# Which mutations suit a nanobody against CTP pyrophosphohydrolase? A walk through computed designs

The target is a bacterial CTP pyrophosphohydrolase.

Target sequence: MIFVALAILEQDGRFLMQLRDDIPTILYPGVWGLFGGHLEAGESPEIGLKRELKEEINYEAPSLRYFRSYNDDNLSRYLYHVPLTVELEKLVQTEGQDLALLPPDAIRQGEYYSQKINQTRPLGKIHRQILLDFIELEL

Starting nanobody sequence: QVQLVESGGGLVQAGGSLRLSCAASGIDLSYFRMAWYRQDPGKQRALVARIRIAGITGYDDSVKGRFTISRDNAKNTVHLQMNSLKPEDTAVYYCNALHIYNYEYYWGQGTQVTVSS

The predicted pose of the binder on its target:
Amino acid sequence: MIFVALAILEQDGRFLMQLRDDIPTILYPGVWGLFGGHLEAGESPEIGLKRELKEEINYEAPSLRYFRSYNDDNLSRYLYHVPLTVELEKLVQTEGQDLALLPPDAIRQGEYYSQKINQTRPLGKIHRQILLDFIELEL
Amino acid sequence: QVQLVESGGGLVQAGGSLRLSCAASGIDLSYFRMAWYRQDPGKQRALVARIRIAGITGYDDSVKGRFTISRDNAKNTVHLQMNSLKPEDTAVYYCNALHIYNYEYYWGQGTQVTVSS
């Protein structure tokens, strides 16, 4: 069983997402997804998520609020709402092709334009559904 | 066939050094977060060090300043330089690979490190 923690990084009703690398051999290459990642052994979801955000985008999350868990056979996902309290220009992306703040309409449409690669790319199905659930339940 | 093969373990006196190596075959490490874990008898594996694809590292507090993780993607290898070894570092050390996108997850067979007083 693999455990991940993922951030619903939210600023003024918009959601920060990363554009995944476009590698032909991976699942969902070149799609928009949430930030976060794998928990190390003995690491709580909160500690692991703060570590991932610091490492992936150099963001020191001021607070995390548990939202829901989403589970598959081999993967358990802990979802947290995380306020984004800095401008995008302050973030330093170390993995992926692009990052952007997506409005709710982009989440509903299931795609968004990437300025860095000059293309419109889809959202990953699971991460899109998570954001749709969040919008319905919390906004 | 994916394999991670550790080497470089052995018996060493307290205060000494060892360099562990992990050689990968069947996968390209350039999209994997690499880590070293260690396991005492009867306990769960515990993280020692990790290194991300961009080279960002993290360490357990008990080894900070003494251990250094590094990767060489061209050679498909990861290393753990262990300095100032203590008896409490005695454990089986495991190489671990996690694909950052697919969550493919692999373990090596482990290599014994024994630190004597």
């Amino acid at each position: 069983m693999i455990f991940v923690a993922l951030a619903i990084l939210e600023q003024d009703g918009r959601f920060l997402m990363q554009l995944r690398d476009d590698i032909p051999t991976i699942l969902y290459p070149g799609v928009w997804g949430l930030f976060g990642g794998h928990l190390e052994a003995g690491e709580s979801p909160e500690i692991g998520l703060k570590r991932e955000l610091k490492e992936e985008i150099n963001y020191e999350a001021p607070s995390l609020r548990y939202f829901r868990s989403y589970n598959d056979d081999n993967l358990s996902r802990y979802l947290y709402h995380v306020p984004l309290t800095v401008e995008l220009e302050k973030l330093v992306q170390t993995e992926g092709q692009d990052l952007a703040l997506l409005p709710p309409d982009a989440i509903r449409q299931g795609e968004y334009y990437s300025q860095k690669i000059n293309q419109t790319r889809p959202l990953g199905k699971i991460h899109r559904q998570i954001l749709l659930d969040f919008i319905e339940l919390e906004l | 066939q994916v394999q991670l093969v550790e080497s470089g373990g052995g018996l060493v006196q307290a205060g000494g050094s060892l360099r562990l190596s992990c050689a990968a075959s069947g996968i390209d490490l350039s999209y994997f977060r690499m880590a070293w874990y260690r396991q005492d008898p009867g306990k769960q594996r515990a993280l020692v060090a990790r290194i991300r694809i961009a080279g960002i590292t993290g360490y357990d507090d008990s080894v900070k300043g003494r251990f250094t993780i590094s990767r060489d993607n061209a050679k498909n290898t990861v290393h753990l330089q262990m300095n100032s070894l203590k008896p409490e570092d005695t454990a089986v050390y495991y190489c671990n690979a996690l694909h950052i996108y697919n969550y493919e997850y692999y373990w090596g067979q482990g290599t014994q490190v024994t630190v004597s007083s």

No laboratory measurements went into what follows: the structures and the effects on binding are all computational predictions.

## N102D

The first design changes N102 to aspartate, in CDR3 of the binder (residue numbers simply count along each chain). It is superior to the parent sequence by the score, so D102 is carried forward.

In the parent sequence, the side chain of N102 hydrogen-bonds to the backbone of the target's L27 and packs against the target's I26, both in a loop. D102 keeps only a marginal contact with I26. Elsewhere, the binder's Y31 gains packing on the target's D21, while Y37 loses a hydrogen bond to the backbone of A41 and Y105 loses its contact with H38. On balance that looks like fewer contacts, not more, so the contacts don't explain the gain.

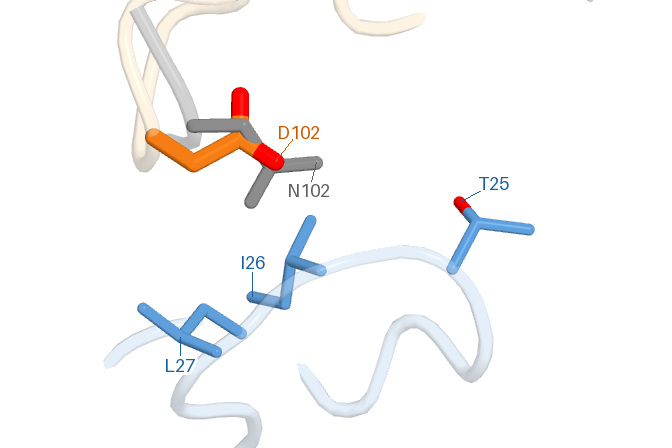
Close-up of N102D, with the old side chain in gray, the new one in orange and the target's T25, I26 and L27 in blue. Throughout, dashed lines are the polar contacts of just the one model drawn; the description keeps to bonds found in a majority of the models.

## Y101Q

This design replaces Y101, in the middle of CDR3, with glutamine. Predicted affinity decreases sharply, and the parent sequence stays as it was.

Y101 is very well connected. Its ring packs among the target's R20, D21, I23 and I26. Its side chain hydrogen-bonds to D21, and to the backbone of D21 and G96, while its own backbone hydrogen-bonds to R20. With Q101 the model no longer settles on a reliable binding arrangement, so there are no new contacts to read. Glutamine is polar and can still hydrogen-bond, but it has no aromatic ring, and that is probably what this pocket of contacts misses.

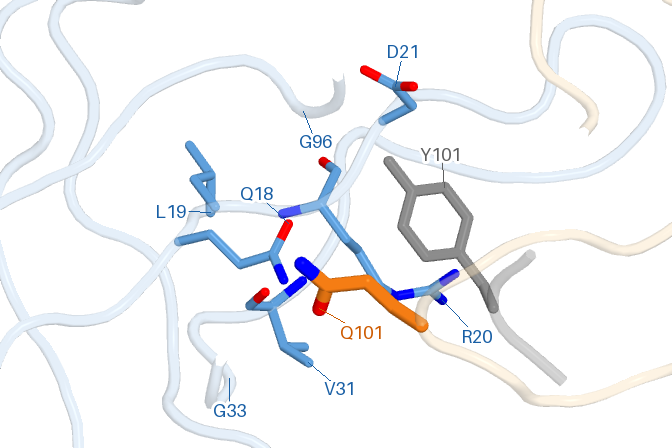
Close-up of Y101Q with target residues including R20, D21 and G96.

## Y31R and I53L

Here two mutations come together: Y31R in CDR1 and I53L in CDR2. The pair is predicted to destabilize the complex severely, and neither mutation is kept.

Y31 packs on the target's D21 and I23, and I53 packs on E95, in a different loop. The variant's placement on the target is too uncertain to show what replaces those contacts. An arginine near D21 should be acceptable on charge alone, so the loss of the tyrosine ring beside I23 is a possible culprit. Leucine is a mild substitute for isoleucine, but nothing here separates the two mutations.

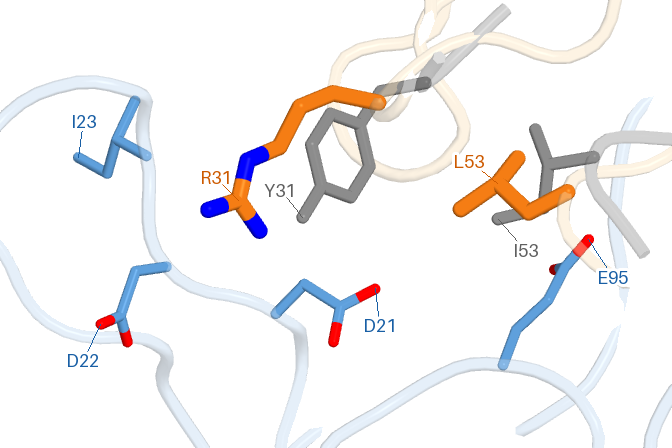
Close-up of Y31R and I53L with the target's D21, D22, I23 and E95.

## R33L, R52W and L98Y

This design alters all three CDRs: R33L in CDR1, R52W in CDR2 and L98Y in CDR3. It is far inferior by the score, and the parent sequence is retained.

R33 forms a salt bridge with the target's E40. R52 does more: it forms salt bridges with E52, E55 and E56 on a helix and with E95 in a loop, despite sitting close to the like-charged R51. L98 packs on H38. No trustworthy pose emerges for the triple variant. Removing two positive charges from a strongly acidic patch is the likeliest problem, though the larger, more polar Y98 could contribute too.

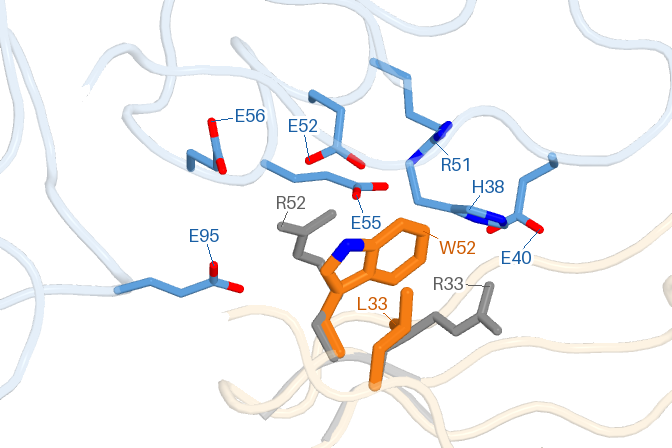
Close-up of R33L and R52W, laid onto the earlier design's pose, with target residues including E40, E52, E55 and E95.

## R50N, R52H and L98Y

Now R50N and R52H change CDR2, again alongside L98Y in CDR3. Computed binding goes down by a large margin, and the parent sequence does not change.

R50 forms salt bridges with the target's E40 and E55 and also packs on R51. R52 has the same four glutamate partners as before, and L98 still rests on H38. Asparagine is neutral and histidine is at most weakly charged near neutral pH, so the binder again gives up positive charge facing glutamates. That is a reasonable inference for the collapse, but the three mutations can't be told apart, and the model offers no dependable contacts for the new side chains.

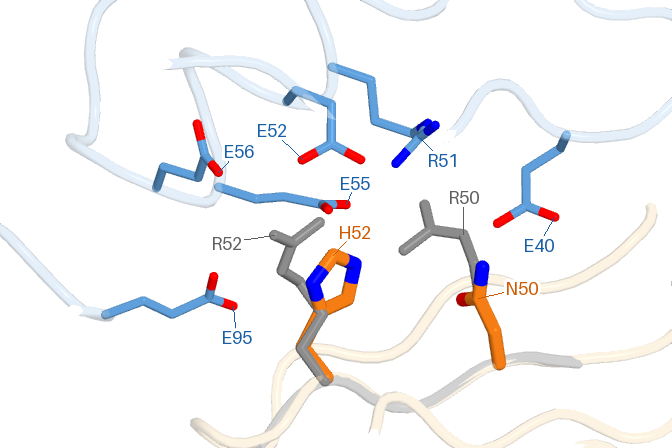
Close-up of R50N and R52H, laid onto the earlier design's pose, with target residues including E40, E52, E55 and E95.

## L98V

This design makes a single, conservative change in CDR3, L98 to valine. By the score it is level with the parent sequence, which therefore stays in place.

L98 packs on the target's H38, a strand residue, and V98 does the same. Valine is a little smaller but equally greasy, which probably explains why so little changes.

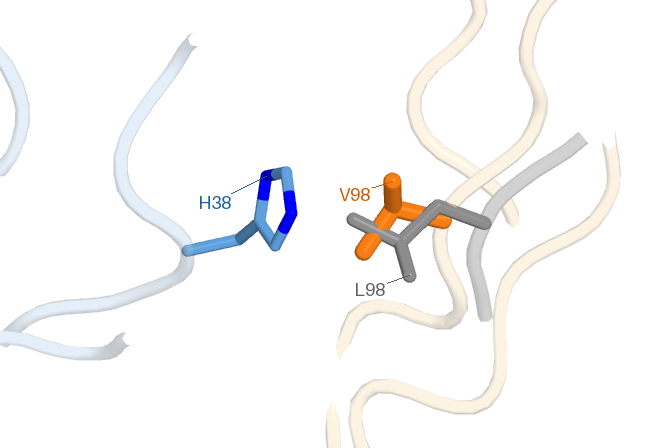
Close-up of L98V with the target's H38.

## I56G and Y103F

I56G removes a side chain in CDR2, and Y103F takes a hydroxyl off a CDR3 tyrosine. Together they are predicted to destabilize the complex strongly, so neither is adopted.

I56 packs on the target's E55. Y103 packs on the hydrophobic I2, V4 and L75, all in strands. Glycine has no side chain with which to replace the isoleucine, whereas phenylalanine keeps the aromatic ring. On that basis I56G looks the more disruptive of the two, but this is only a suspicion: the pair was modelled together, without a well-defined pose.

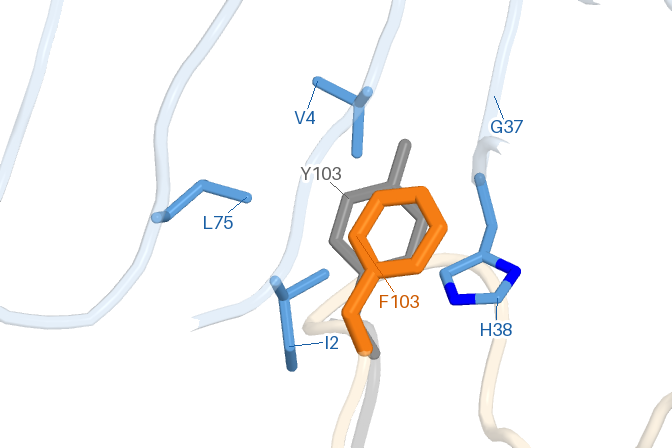
Close-up of Y103F, laid onto the earlier design's pose, with target residues including I2, V4 and L75.

## Y101G and Y103D

Two CDR3 tyrosines change at once, Y101 to glycine and Y103 to aspartate. Predicted affinity falls steeply, and the parent sequence carries on unchanged.

The side chain of Y101 supplies packing on R20, D21, I23 and I26 of the target, plus hydrogen bonds to D21 and G96. Glycine can offer none of that. Y103 sits against I2, V4 and L75, where a charged aspartate is a poor match for greasy neighbors. Either loss could plausibly hurt, and the design doesn't say how much each one matters. The predicted placement is too vague to reveal any compensating contacts.

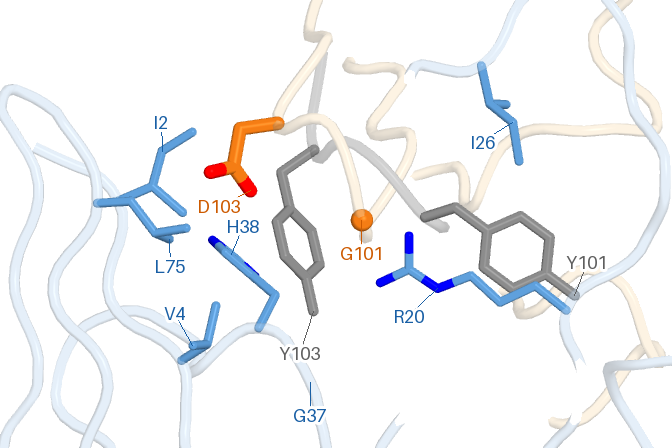
Close-up of Y101G and Y103D, laid onto the earlier design's pose, with target residues including I2, V4, R20 and I26.

## Y101K

This design puts a lysine at position 101 and changes nothing else. It is much inferior by the score, so Y101 remains.

The tyrosine's contacts are those already described: packing on R20, D21, I23 and I26 of the target, with hydrogen bonds around D21 and G96. Lysine could in principle attract D21, but it also brings a positive charge toward R20. Like glutamine, it lacks the aromatic ring, and the interface again fails to resolve in the model. Two single mutations now point the same way: the ring itself seems to matter.

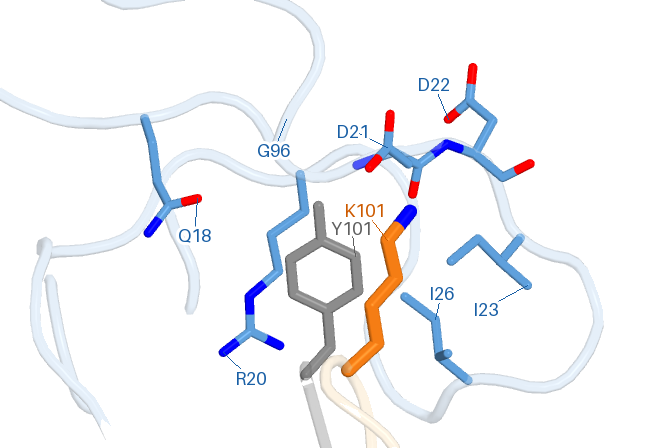
Close-up of Y101K, laid onto the earlier design's pose, with target residues including R20, D21, I23 and I26.

## I53N and Y101D

I53N swaps a greasy CDR2 residue for a polar one, while Y101D places a negative charge in CDR3. Computed binding drops a long way, and both mutations are left out.

I53 packs on the target's E95; Y101 packs and hydrogen-bonds around R20, D21, I26 and G96. Aspartate loses the ring and would also sit near D21, a like charge. That makes Y101D an obvious suspect, though I53N has not been tested by itself. The model finds no convincing arrangement for the pair.

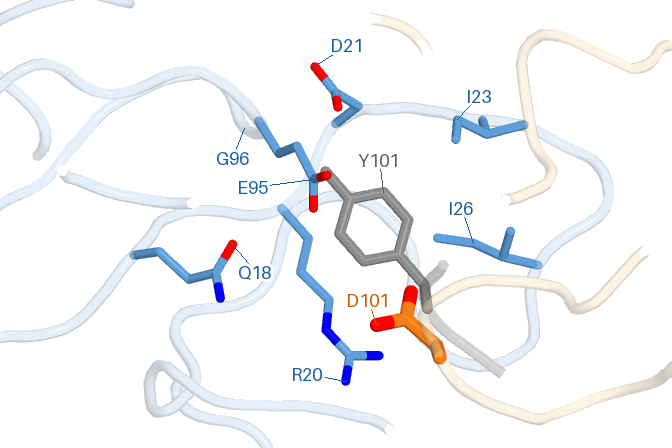
Close-up of Y101D, laid onto the earlier design's pose, with target residues including R20, D21, I26 and G96.

## L98I

L98 becomes isoleucine, another conservative change in CDR3. The score barely distinguishes it from the parent sequence, which is kept.

I98 still packs on the target's H38, as L98 does. The one listed difference is that the neighboring Y103 loses its packing on I2. As with valine, the likely reason for the small effect is that one aliphatic side chain replaces another of similar size.

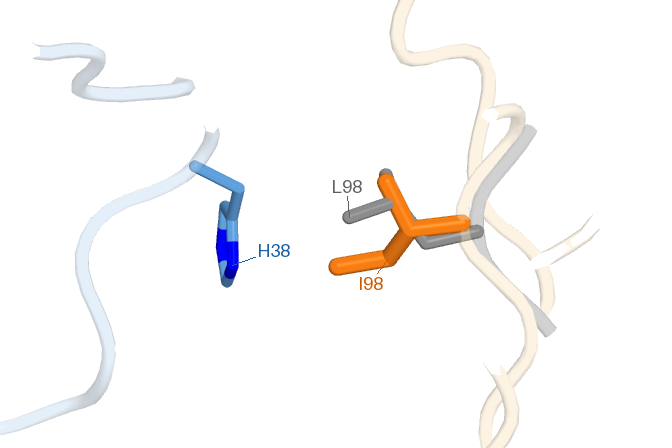
Close-up of L98I with the target's H38.

## R52Y and Y103V

This design combines R52Y in CDR2 with Y103V in CDR3. It is predicted to destabilize the complex greatly, and the parent sequence stands.

R52 contributes salt bridges to E52, E55, E56 and E95 of the target, and a neutral tyrosine can't replace them. Y103 packs on I2, V4 and L75; valine is hydrophobic enough for that neighborhood but much smaller, with no ring. The lost charge is a sensible first suspect, but the two effects are not separated, and no reliable pose is available to help.

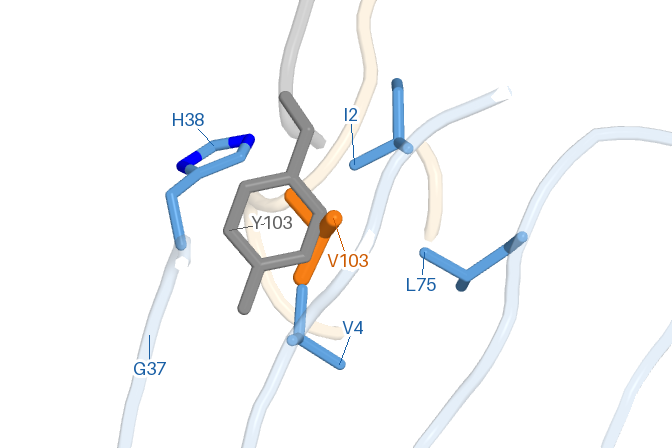
Close-up of Y103V with target residues including I2, V4, H38 and L75.

## Y105D

Y105, near the end of CDR3, becomes aspartate. Predicted affinity is essentially unchanged, and the parent sequence is not replaced.

Y105 has no stable contact with the target in the parent sequence, and D105 has none either. With nothing to lose at this position, a neutral result is unsurprising, even for a switch from an aromatic residue to a charged one.

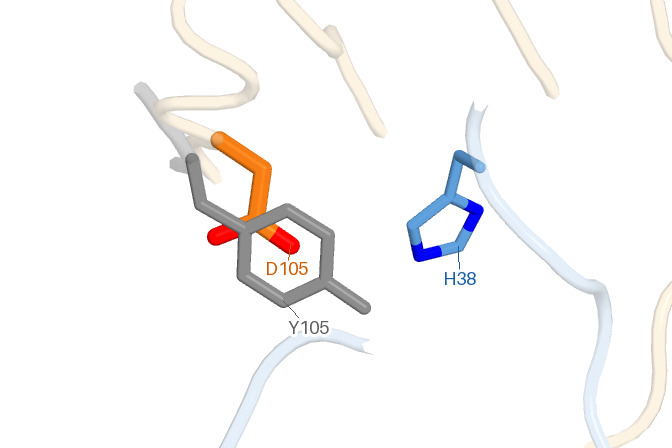
Close-up of Y105D with the target's H38.

## Y101M, D102G and Y103F

Three consecutive CDR3 residues change: Y101M, D102G and Y103F. The design is far inferior by the score, and all three mutations are dropped.

Y101 brings its usual packing and hydrogen bonds to the target's R20, D21 and G96. D102 only grazes I26, and Y103 packs on I2, V4 and L75. Methionine is greasy and flexible, but it has neither a ring nor a hydroxyl, so losing Y101 is the most economical explanation. Glycine at 102 could also loosen the loop. The pose is again poorly determined, and the mutations can't be ranked individually.

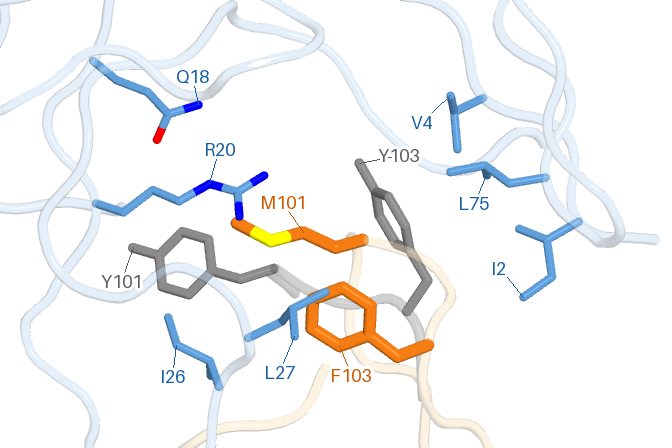
Close-up of Y101M and Y103F, laid onto the earlier design's pose, with target residues including I2, V4, R20 and I26.

## L29F and L98V

L29F, in CDR1, is paired with L98V in CDR3. The pair is superior to the parent sequence by the score, so F29 and V98 are both carried forward.

Neither L29 nor F29 has a steady contact with the target, and V98 packs on H38 just as L98 does. Some contacts even disappear: Y101 no longer packs on I23, nor Y103 on I2 and L75. L98V made almost no difference alone, so the benefit seems to need L29F, either by itself or in combination. The contacts don't show how it arises.

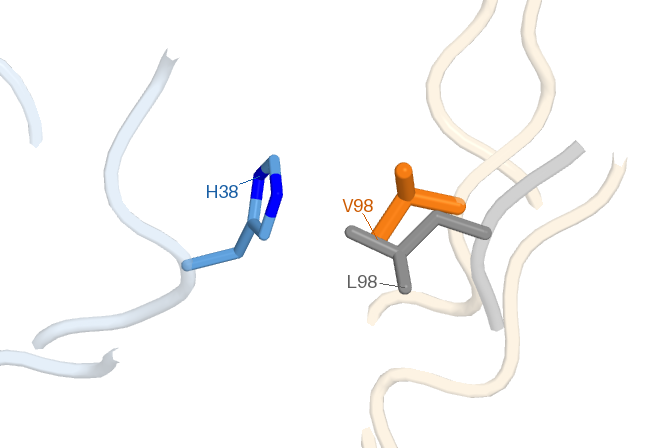
Close-up of L98V with the target's H38.

## S30N, R33K and Y105E

This design changes two CDR1 residues, S30N and R33K, and one in CDR3, Y105E. Computed binding goes up, and all three mutations join the parent sequence.

In the parent sequence, R33 now makes only slight contact with the target's H38. K33 instead forms salt bridges with E40 and E52, although it also lies near the like-charged R51. Position 30 has no steady contact before or after. Y105 gives up packing on I2, and E105 merely brushes H38, while Y103 gains packing on H38 and Y37 loses a hydrogen bond to E40. The new salt bridges are the most plausible source of the gain, but the three mutations were not separated.

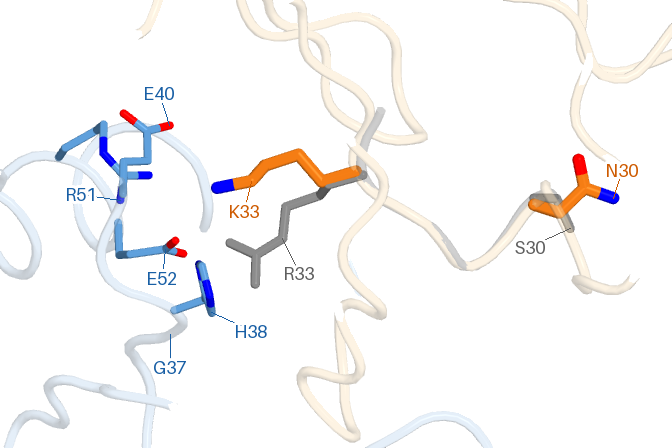
Close-up of S30N and R33K with the target's G37, H38, E40, R51 and E52.

## The best design overall

The last design is the best of all, and by the score it is far superior to the starting sequence. It carries six mutations: L29F, S30N, R33K, L98V, N102D and Y105E. In its predicted complex, D102 forms a salt bridge with the target's R20 and hydrogen-bonds to the backbone of L27, contacts that were absent when N102D was first introduced.

Final nanobody sequence: QVQLVESGGGLVQAGGSLRLSCAASGIDFNYFKMAWYRQDPGKQRALVARIRIAGITGYDDSVKGRFTISRDNAKNTVHLQMNSLKPEDTAVYYCNAVHIYDYEEYWGQGTQVTVSS

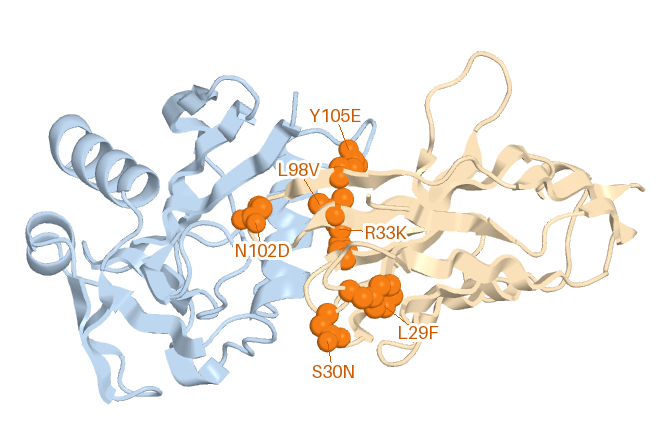
The whole final complex, with the target in pale blue, the binder in pale orange and the side chains that differ from the start as orange spheres.

## What this target wants from a binder

The predictions favor a tyrosine at position 101 above all. Glutamine and lysine each fail there as single mutations, and glycine, aspartate and methionine fail in combinations. An aromatic ring that can also hydrogen-bond around the target's R20, D21 and G96 appears to be what is needed.

They also favor positive charge facing the target's glutamates, E40, E52, E55 and E95. Arginines at 50 and 52 and lysine at 33 fill that role in the final design. Every design that removes R50 or R52 does much worse, but always with other mutations present, so the cost of each is unproven.

Position 98 is best kept aliphatic and modest in size, against H38: leucine, isoleucine and valine score alike, whereas tyrosine appears only in failed combinations. Keeping Y103 near the greasy strand residues is prudent, as is keeping Y31, I53 and I56, though none was tested alone. At 102, aspartate is preferred over asparagine. Position 105 tolerates acidic residues, and positions 29 and 30 can change without touching the target, so they are reasonable places to explore.

The main things to avoid are losing the ring at 101 and stripping positive charge from the acidic patch.